Interviewer: The target is a bacterial transposase family protein: MEKNPYIELAECLLPEEMIEYFEVVKVEKTKETLDVTLEERDKGVEGYAPGQLRPNGFYEESAVRDYPVRGRKMTFHVKRRRWLEVETGKSVSKRWDIVAEGTRFSKEFAAFLKGMLGQIPDYGPLS

The starting minibinder is: PSFPEVVASIVERYGGSEVLELVLDYIEEQARENPGISEEELFRMFVRATREYKAEERARAAQ

Computed backbone of the complex, before any changes:
Amino acid sequence: MEKNPYIELAECLLPEEMIEYFEVVKVEKTKETLDVTLEERDKGVEGYAPGQLRPNGFYEESAVRDYPVRGRKMTFHVKRRRWLEVETGKSVSKRWDIVAEGTRFSKEFAAFLKGMLGQIPDYGPLS
Amino acid sequence: PSFPEVVASIVERYGGSEVLELVLDYIEEQARENPGISEEELFRMFVRATREYKAEERARAAQ
């Protein structure tokens, strides 16, 4: 079965690093807005072996507003995953602050990560 | 210009999220001006052309 064409196109055009970690699940366009909903892919968390984690849904979505495009407000609605550690019952999630700090990504994905972690406008060239 | 050339031009000229809005607007406009082609068919053509362009770009970069 083919995907929704808006979703397939967004996955095709958005930065590859963004799509590596997040799946596009909805695209909504109006005259004044473009809203793209992203869900974190089920890739688990570093430091855990296969079978140690069970998917446990998503945190409440957060909004990343950046990339003004032709006067429309563009927003990424980001749903981060959480996992349950099977043996302990402990909640586990990927630490995106560490990913943003320790990796080299395109300027577009770096800006996306910065927005997702809460905008810090006074901190440097990524703004 | 051929459809793949249009795609390449947009992708080369603009960044990722900017490209998405521009391409969505272009498709809506083309569907309006060419009632013989459905909007869905235009989406599929764009997706195919974009994937081909990116695959060719990766192949050239790997050489």

Designer: All structures and effects on binding discussed here are computed rather than measured.

Interviewer: Binder Thr50, in helix 3, rests against target Cys12. True or false: Thr50→Leu would outperform the starting design.

Designer: False, it is predicted to underperform. The mutant cannot be placed reliably on the target, so it is only a guess that leucine is too bulky here.

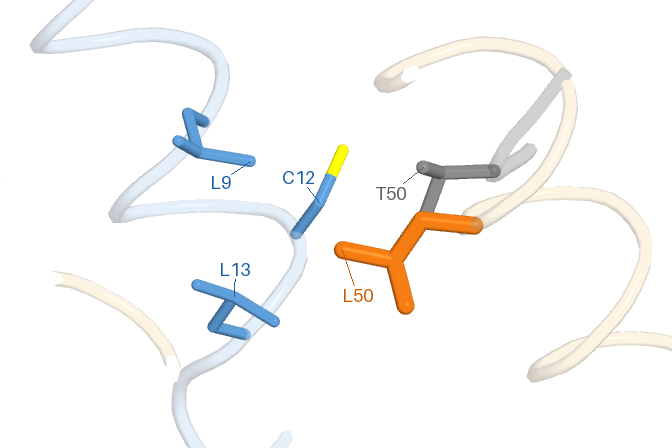
Thr50→Leu beside target Leu9, Cys12 and Leu13, with the old side chain gray, the new one orange and target residues blue. Each close-up shows one of several predicted models, with close polar atoms joined by dashes; the text counts only contacts that most of the models share.

Interviewer: Binder Lys54 hydrogen-bonds to the backbone of target Cys12. Would skipping Lys54→Met mean missing a better binder?

Designer: No, predicted binding declines. The pose is uncertain, but methionine's side chain cannot donate that hydrogen bond, which may explain the loss.

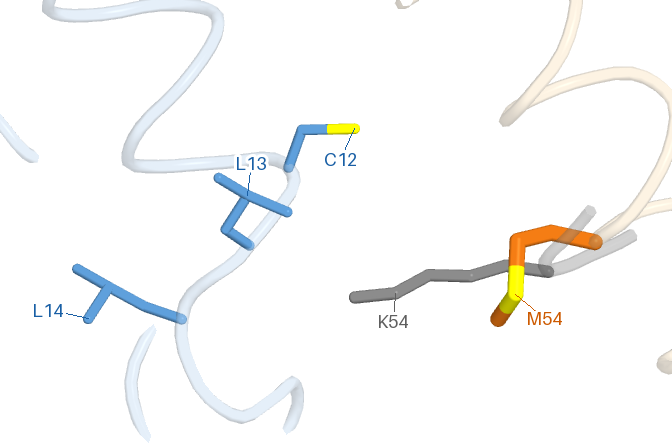
Lys54→Met laid onto the earlier pose, with target Cys12, Leu13 and Leu14.

Interviewer: In helix 2, binder Glu21 touches target Val69 and Arg70 and salt-bridges Arg72, while binder Leu22 touches Arg70. After Glu21→Gln and Leu22→Glu, is binding more or less avid?

Designer: Less avid, the prediction suggests, with no dependable pose. Losing either the salt bridge or leucine's packing could be responsible.

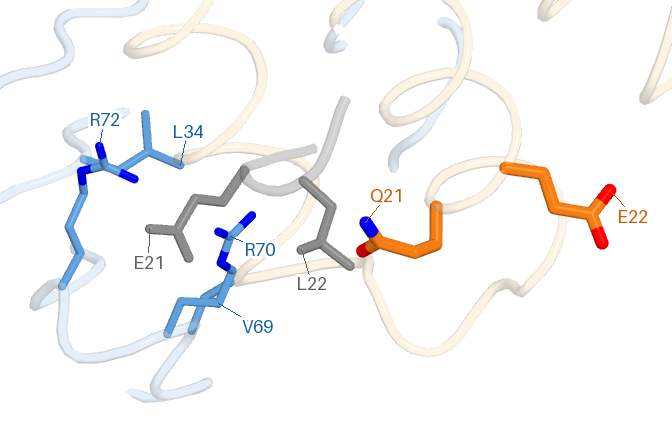
Glu21→Gln and Leu22→Glu laid onto the earlier pose, with target Leu34, Val69, Arg70 and Arg72.

Interviewer: Binder Phe43, in helix 3, lies against target Pro5, Tyr6 and Leu9. True or false: Phe43→Val would bind better.

Designer: True, by a large predicted margin, and this becomes the working design. Valine touches the same residues, but the binder shifts. Its Glu39 gains a hydrogen bond to target Tyr6 and a salt bridge to Lys29, and its Glu28 replaces Glu21 in pairing with target Arg72. The smaller side chain probably lets the helices settle better against the target.

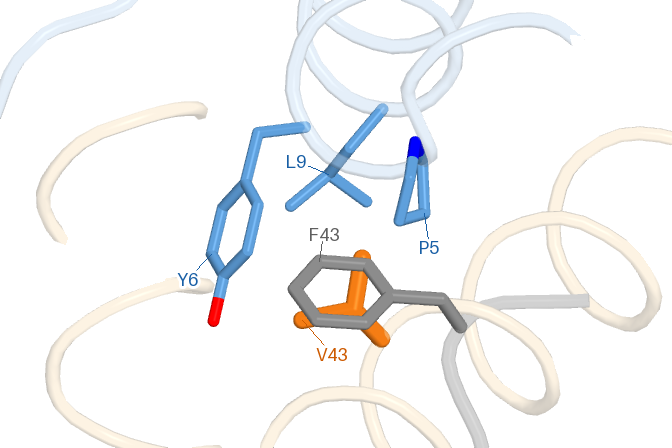
Phe43→Val with target Pro5, Tyr6 and Leu9.

Interviewer: Binder Leu24 contacts target Tyr6, Leu9, Lys29 and Leu34, and binder Phe46 also meets Leu9. I'm tempted to drop the mutant with Leu24→Ile and Phe46→Ala. Would I miss anything?

Designer: Yes, it is predicted to bind better, and both mutations join the working design. Ile24 keeps those partners except Leu9, which Ala46 only grazes. Binder Glu39 and Arg51 gain packing against target Tyr6 and Glu8, respectively. Less crowding around Leu9 may help, though neither mutation can be credited alone.

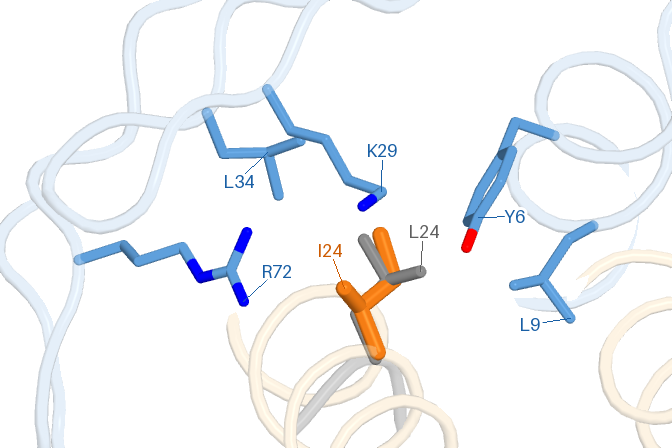
Leu24→Ile with target Tyr6, Leu9, Lys29, Leu34 and Arg72.

Interviewer: Binder Glu28 salt-bridges target Lys29 and Arg72, and binder Val47 touches target Glu8, Leu9 and Cys12. Do Glu28→Gln and Val47→Ile tighten or loosen binding?

Designer: Apparently neither, as modelled, so the working design stays. Gln28 trades the salt bridges for a hydrogen bond to Arg72, and Ile47 keeps valine's partners. The bridges may be dispensable, or the two effects may cancel.

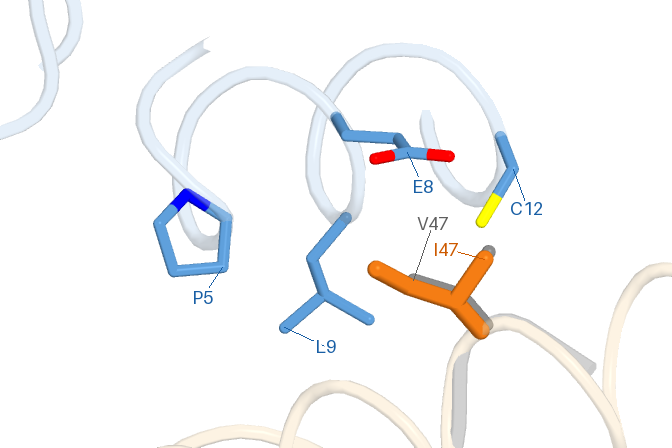
Val47→Ile with target Pro5, Glu8, Leu9 and Cys12.

Interviewer: Binder Val23 sits against target Leu9 and Leu13. Binder Glu40 touches target Pro5, near the like-charged Glu2. True or false: Val23→Ile with Glu40→Trp would beat the working design.

Designer: False, predicted binding is far worse. Trp40 lies against target Asn4 and Pro5, but the binder shifts, Ile23 has no stable contact, and binder residues 17 to 19 lose packing. Added bulk at either site may pry helix 2 away.

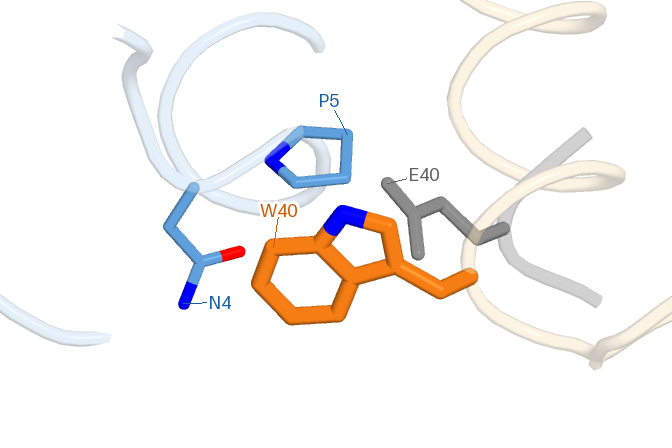
Glu40→Trp with target Asn4 and Pro5.

Interviewer: Binder Val19, early in helix 2, touches target Leu13. Would leaving out Val19→Tyr cost me a better binder?

Designer: No, leave it out, since binding is expected to decline. Tyrosine still touches Leu13, so the contacts don't explain the loss.

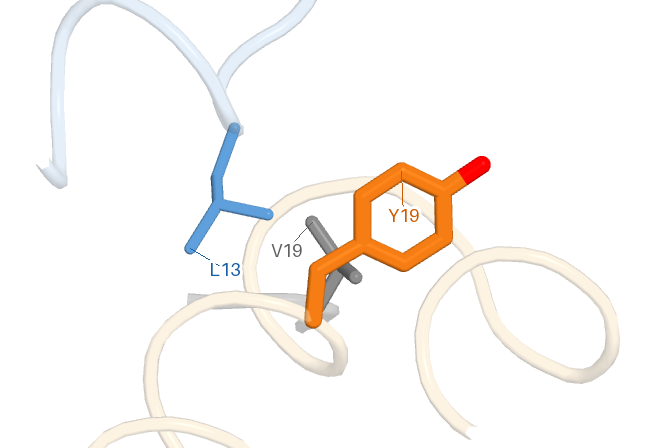
Val19→Tyr with target Leu13.

Interviewer: Binder Arg44, in helix 3, forms a salt bridge with target Glu2. After Arg44→Phe, does the binder hold on more or less avidly?

Designer: Predicted binding looks unchanged, and arginine stays. Phenylalanine finds no lasting partner, but binder Glu40 also no longer sits near Glu2. Losing an attraction and a repulsion together may even out.

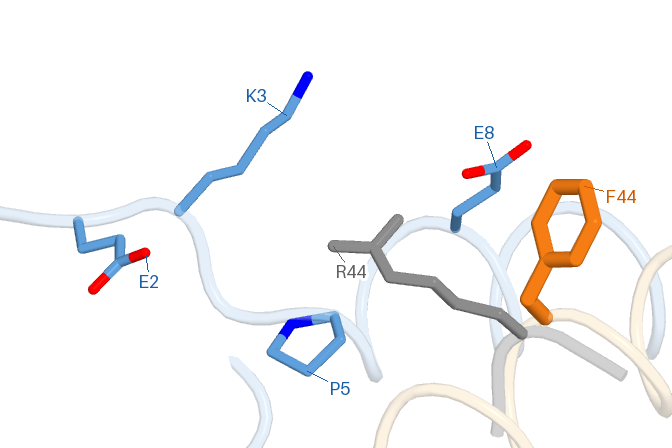
Arg44→Phe with target Glu2, Lys3, Pro5 and Glu8.

Interviewer: Binder Asp25, in helix 2, pairs with target Arg72. True or false: Asp25→Tyr would improve on the working design.

Designer: False, it is predicted to fall short. Tyrosine leans on target Arg70 and the pose shifts, with binder Glu21 exchanging its hydrogen bond to Arg72's backbone for a salt bridge. A short acidic side chain seems better suited to this arginine-bearing loop.

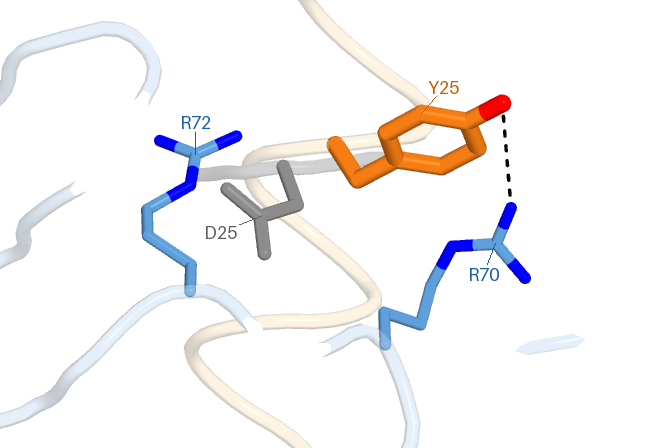
Asp25→Tyr with target Arg70 and Arg72, the old binder laid onto the new pose.

Interviewer: In the working design, Glu21 touches target Arg72 and hydrogen-bonds to the backbones of Val69 and Arg72. If I drop Glu21→Val, do I miss a better binder?

Designer: Yes, predicted binding improves, so it enters the working design. Valine nestles against target Arg72 and Met74, while binder Glu18 and Ile24 lose packing against target Val69 and Lys29, respectively. Nonpolar contact may be worth more here than the hydrogen bonds, since glutamate pays a price for shedding water.

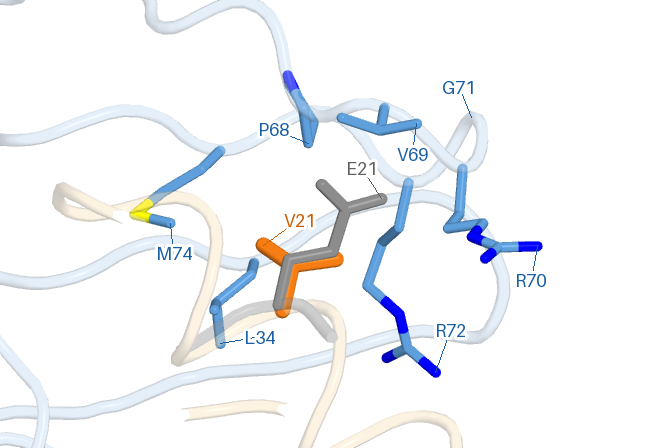
Glu21→Val with target Leu34, Pro68 through Arg72, and Met74.

Interviewer: Binder Glu40 rests on target Pro5. Is binding stronger or weaker after Glu40→Lys?

Designer: Neither, by the prediction, so glutamate stays. Lysine also rests on Pro5, suggesting that charge matters little to this contact.

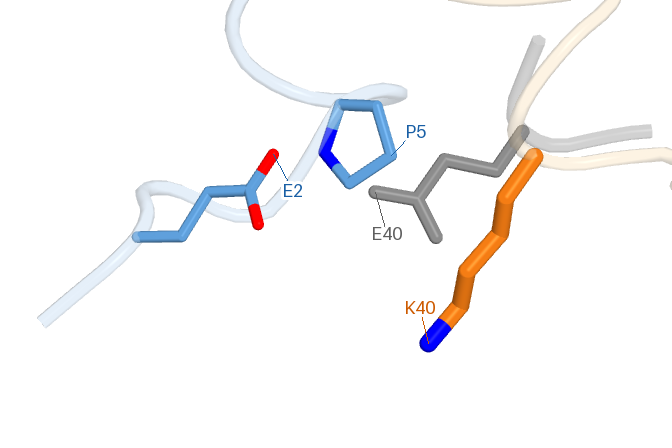
Glu40→Lys with target Glu2 and Pro5.

Interviewer: Binder Glu39 touches and hydrogen-bonds to target Tyr6, and salt-bridges Lys29. True or false: Glu39→Met would outperform the working design.

Designer: False, the two are predicted to tie, and it isn't adopted. Methionine only brushes those residues, binder Ile24 loses target Tyr6, and binder Leu22 gains target Val69. The contacts don't clearly explain why so little is lost.

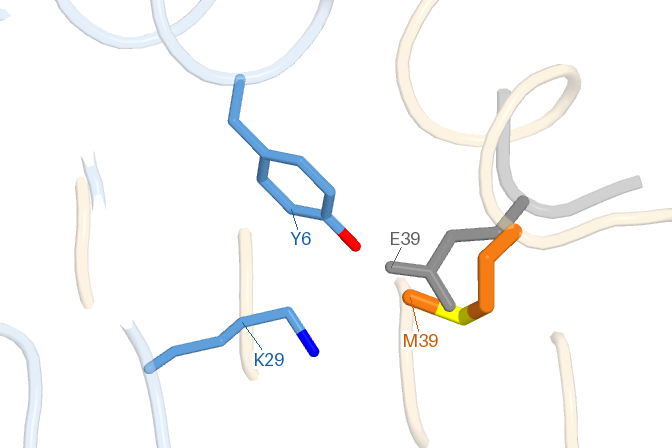
Glu39→Met with target Tyr6 and Lys29.

Interviewer: Binder Glu18 skims target Asp66, Pro68, Val69 and Met74, while binder Val47 meets target Glu8, Leu9 and Cys12. Would I lose a better binder by passing over Glu18→Ala with Val47→Thr?

Designer: No, computed binding is about the same, and the working design stands. Ala18 makes no consistent contact, and Thr47 keeps only Cys12. Glu18 probably contributes little, and threonine's valine-like shape may suffice.

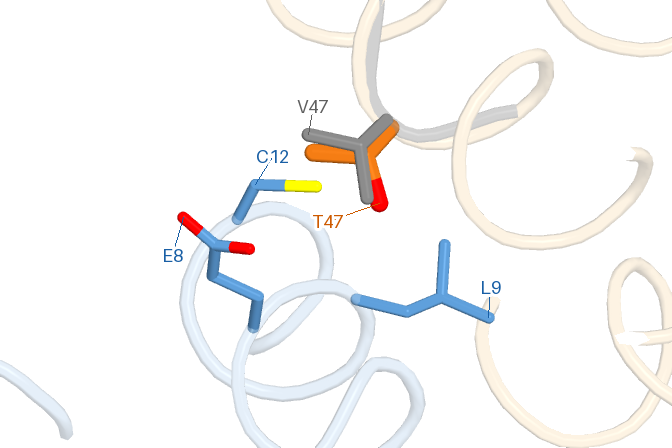
Val47→Thr with target Glu8, Leu9 and Cys12.

Interviewer: Binder Leu20 sits among target Leu9, Ala10, Leu13, Leu14 and Leu34. Binder Arg51 touches and salt-bridges target Glu8. After Leu20→Gln and Arg51→Lys, is binding more or less avid?

Designer: Far less avid in the prediction, and the binder adopts a different pose. Lys51 keeps the salt bridge, but Gln20 has no firm contact. A polar amide facing that hydrophobic patch is the likelier cause, although this mutant doesn't isolate it.

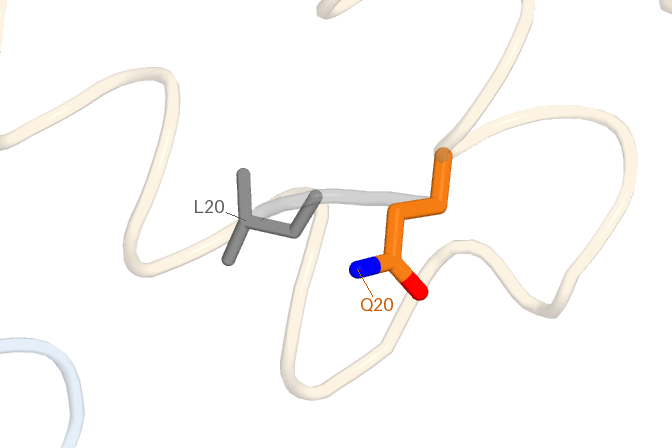
Leu20→Gln, the old binder laid onto the new pose, with no target residue close enough to draw.

Interviewer: Binder Ser17 touches target Phe76 and hydrogen-bonds to Asp66 and, through its own backbone, Glu108. Binder Ala46 grazes target Leu9. True or false: Ser17→Tyr with Ala46→Glu would bind better.

Designer: False, it is predicted to do far worse. Tyr17 loses those bonds and only brushes target Met18, Asp66 and Met74. Glu46 finds no regular partner, and binder Thr50 loses target Leu13. A large ring in serine's place, a charge near Leu9, or both could be responsible.

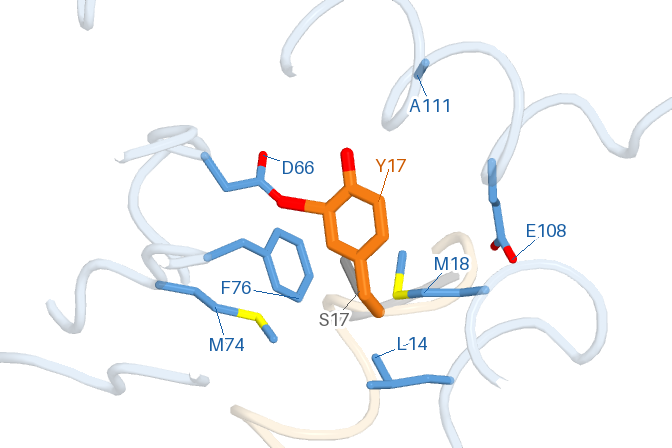
Ser17→Tyr with target residues including Met18, Asp66, Met74, Phe76 and Glu108.

Interviewer: Which design ranks highest overall?

Designer: The one carrying Glu21→Val, Leu24→Ile, Phe43→Val and Phe46→Ala, with a confidently modelled interface and far better predicted binding than the start: PSFPEVVASIVERYGGSEVLVLVIDYIEEQARENPGISEEELVRMAVRATREYKAEERARAAQ

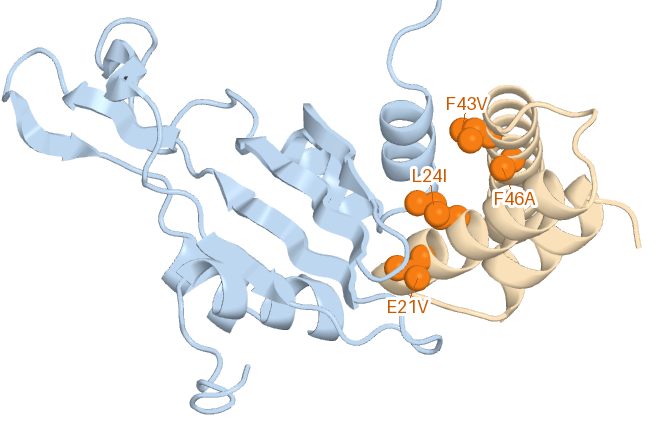
The final complex, with the target pale blue, the binder pale orange and side chains that differ from the start as orange spheres.

Interviewer: What does this target want from a binder?

Designer: The predictions favor a compact hydrophobic face. Binder Leu20, Val23 and Ile24 cover the target patch around Leu9, Leu13 and Leu34, while binder Val43, Val47 and Thr50 follow the target helix from Pro5 to Leu13. Valine is preferred to phenylalanine at binder position 43 and to glutamate at 21, and Ile24 and Ala46 are favored as a pair.

Around that face, they favor keeping binder Ser17 near target Asp66 and Glu108, binder Asp25 against target Arg72, and binder Lys54 at the backbone of target Cys12. Charges at binder positions 39, 40 and 44 look negotiable. The predictions argue against tyrosine at 19 or 25 and leucine at 50. On the less certain evidence of paired mutations, they also discourage a polar residue at 20, added bulk at 17, 23 or 40, and glutamate at 22 or 46.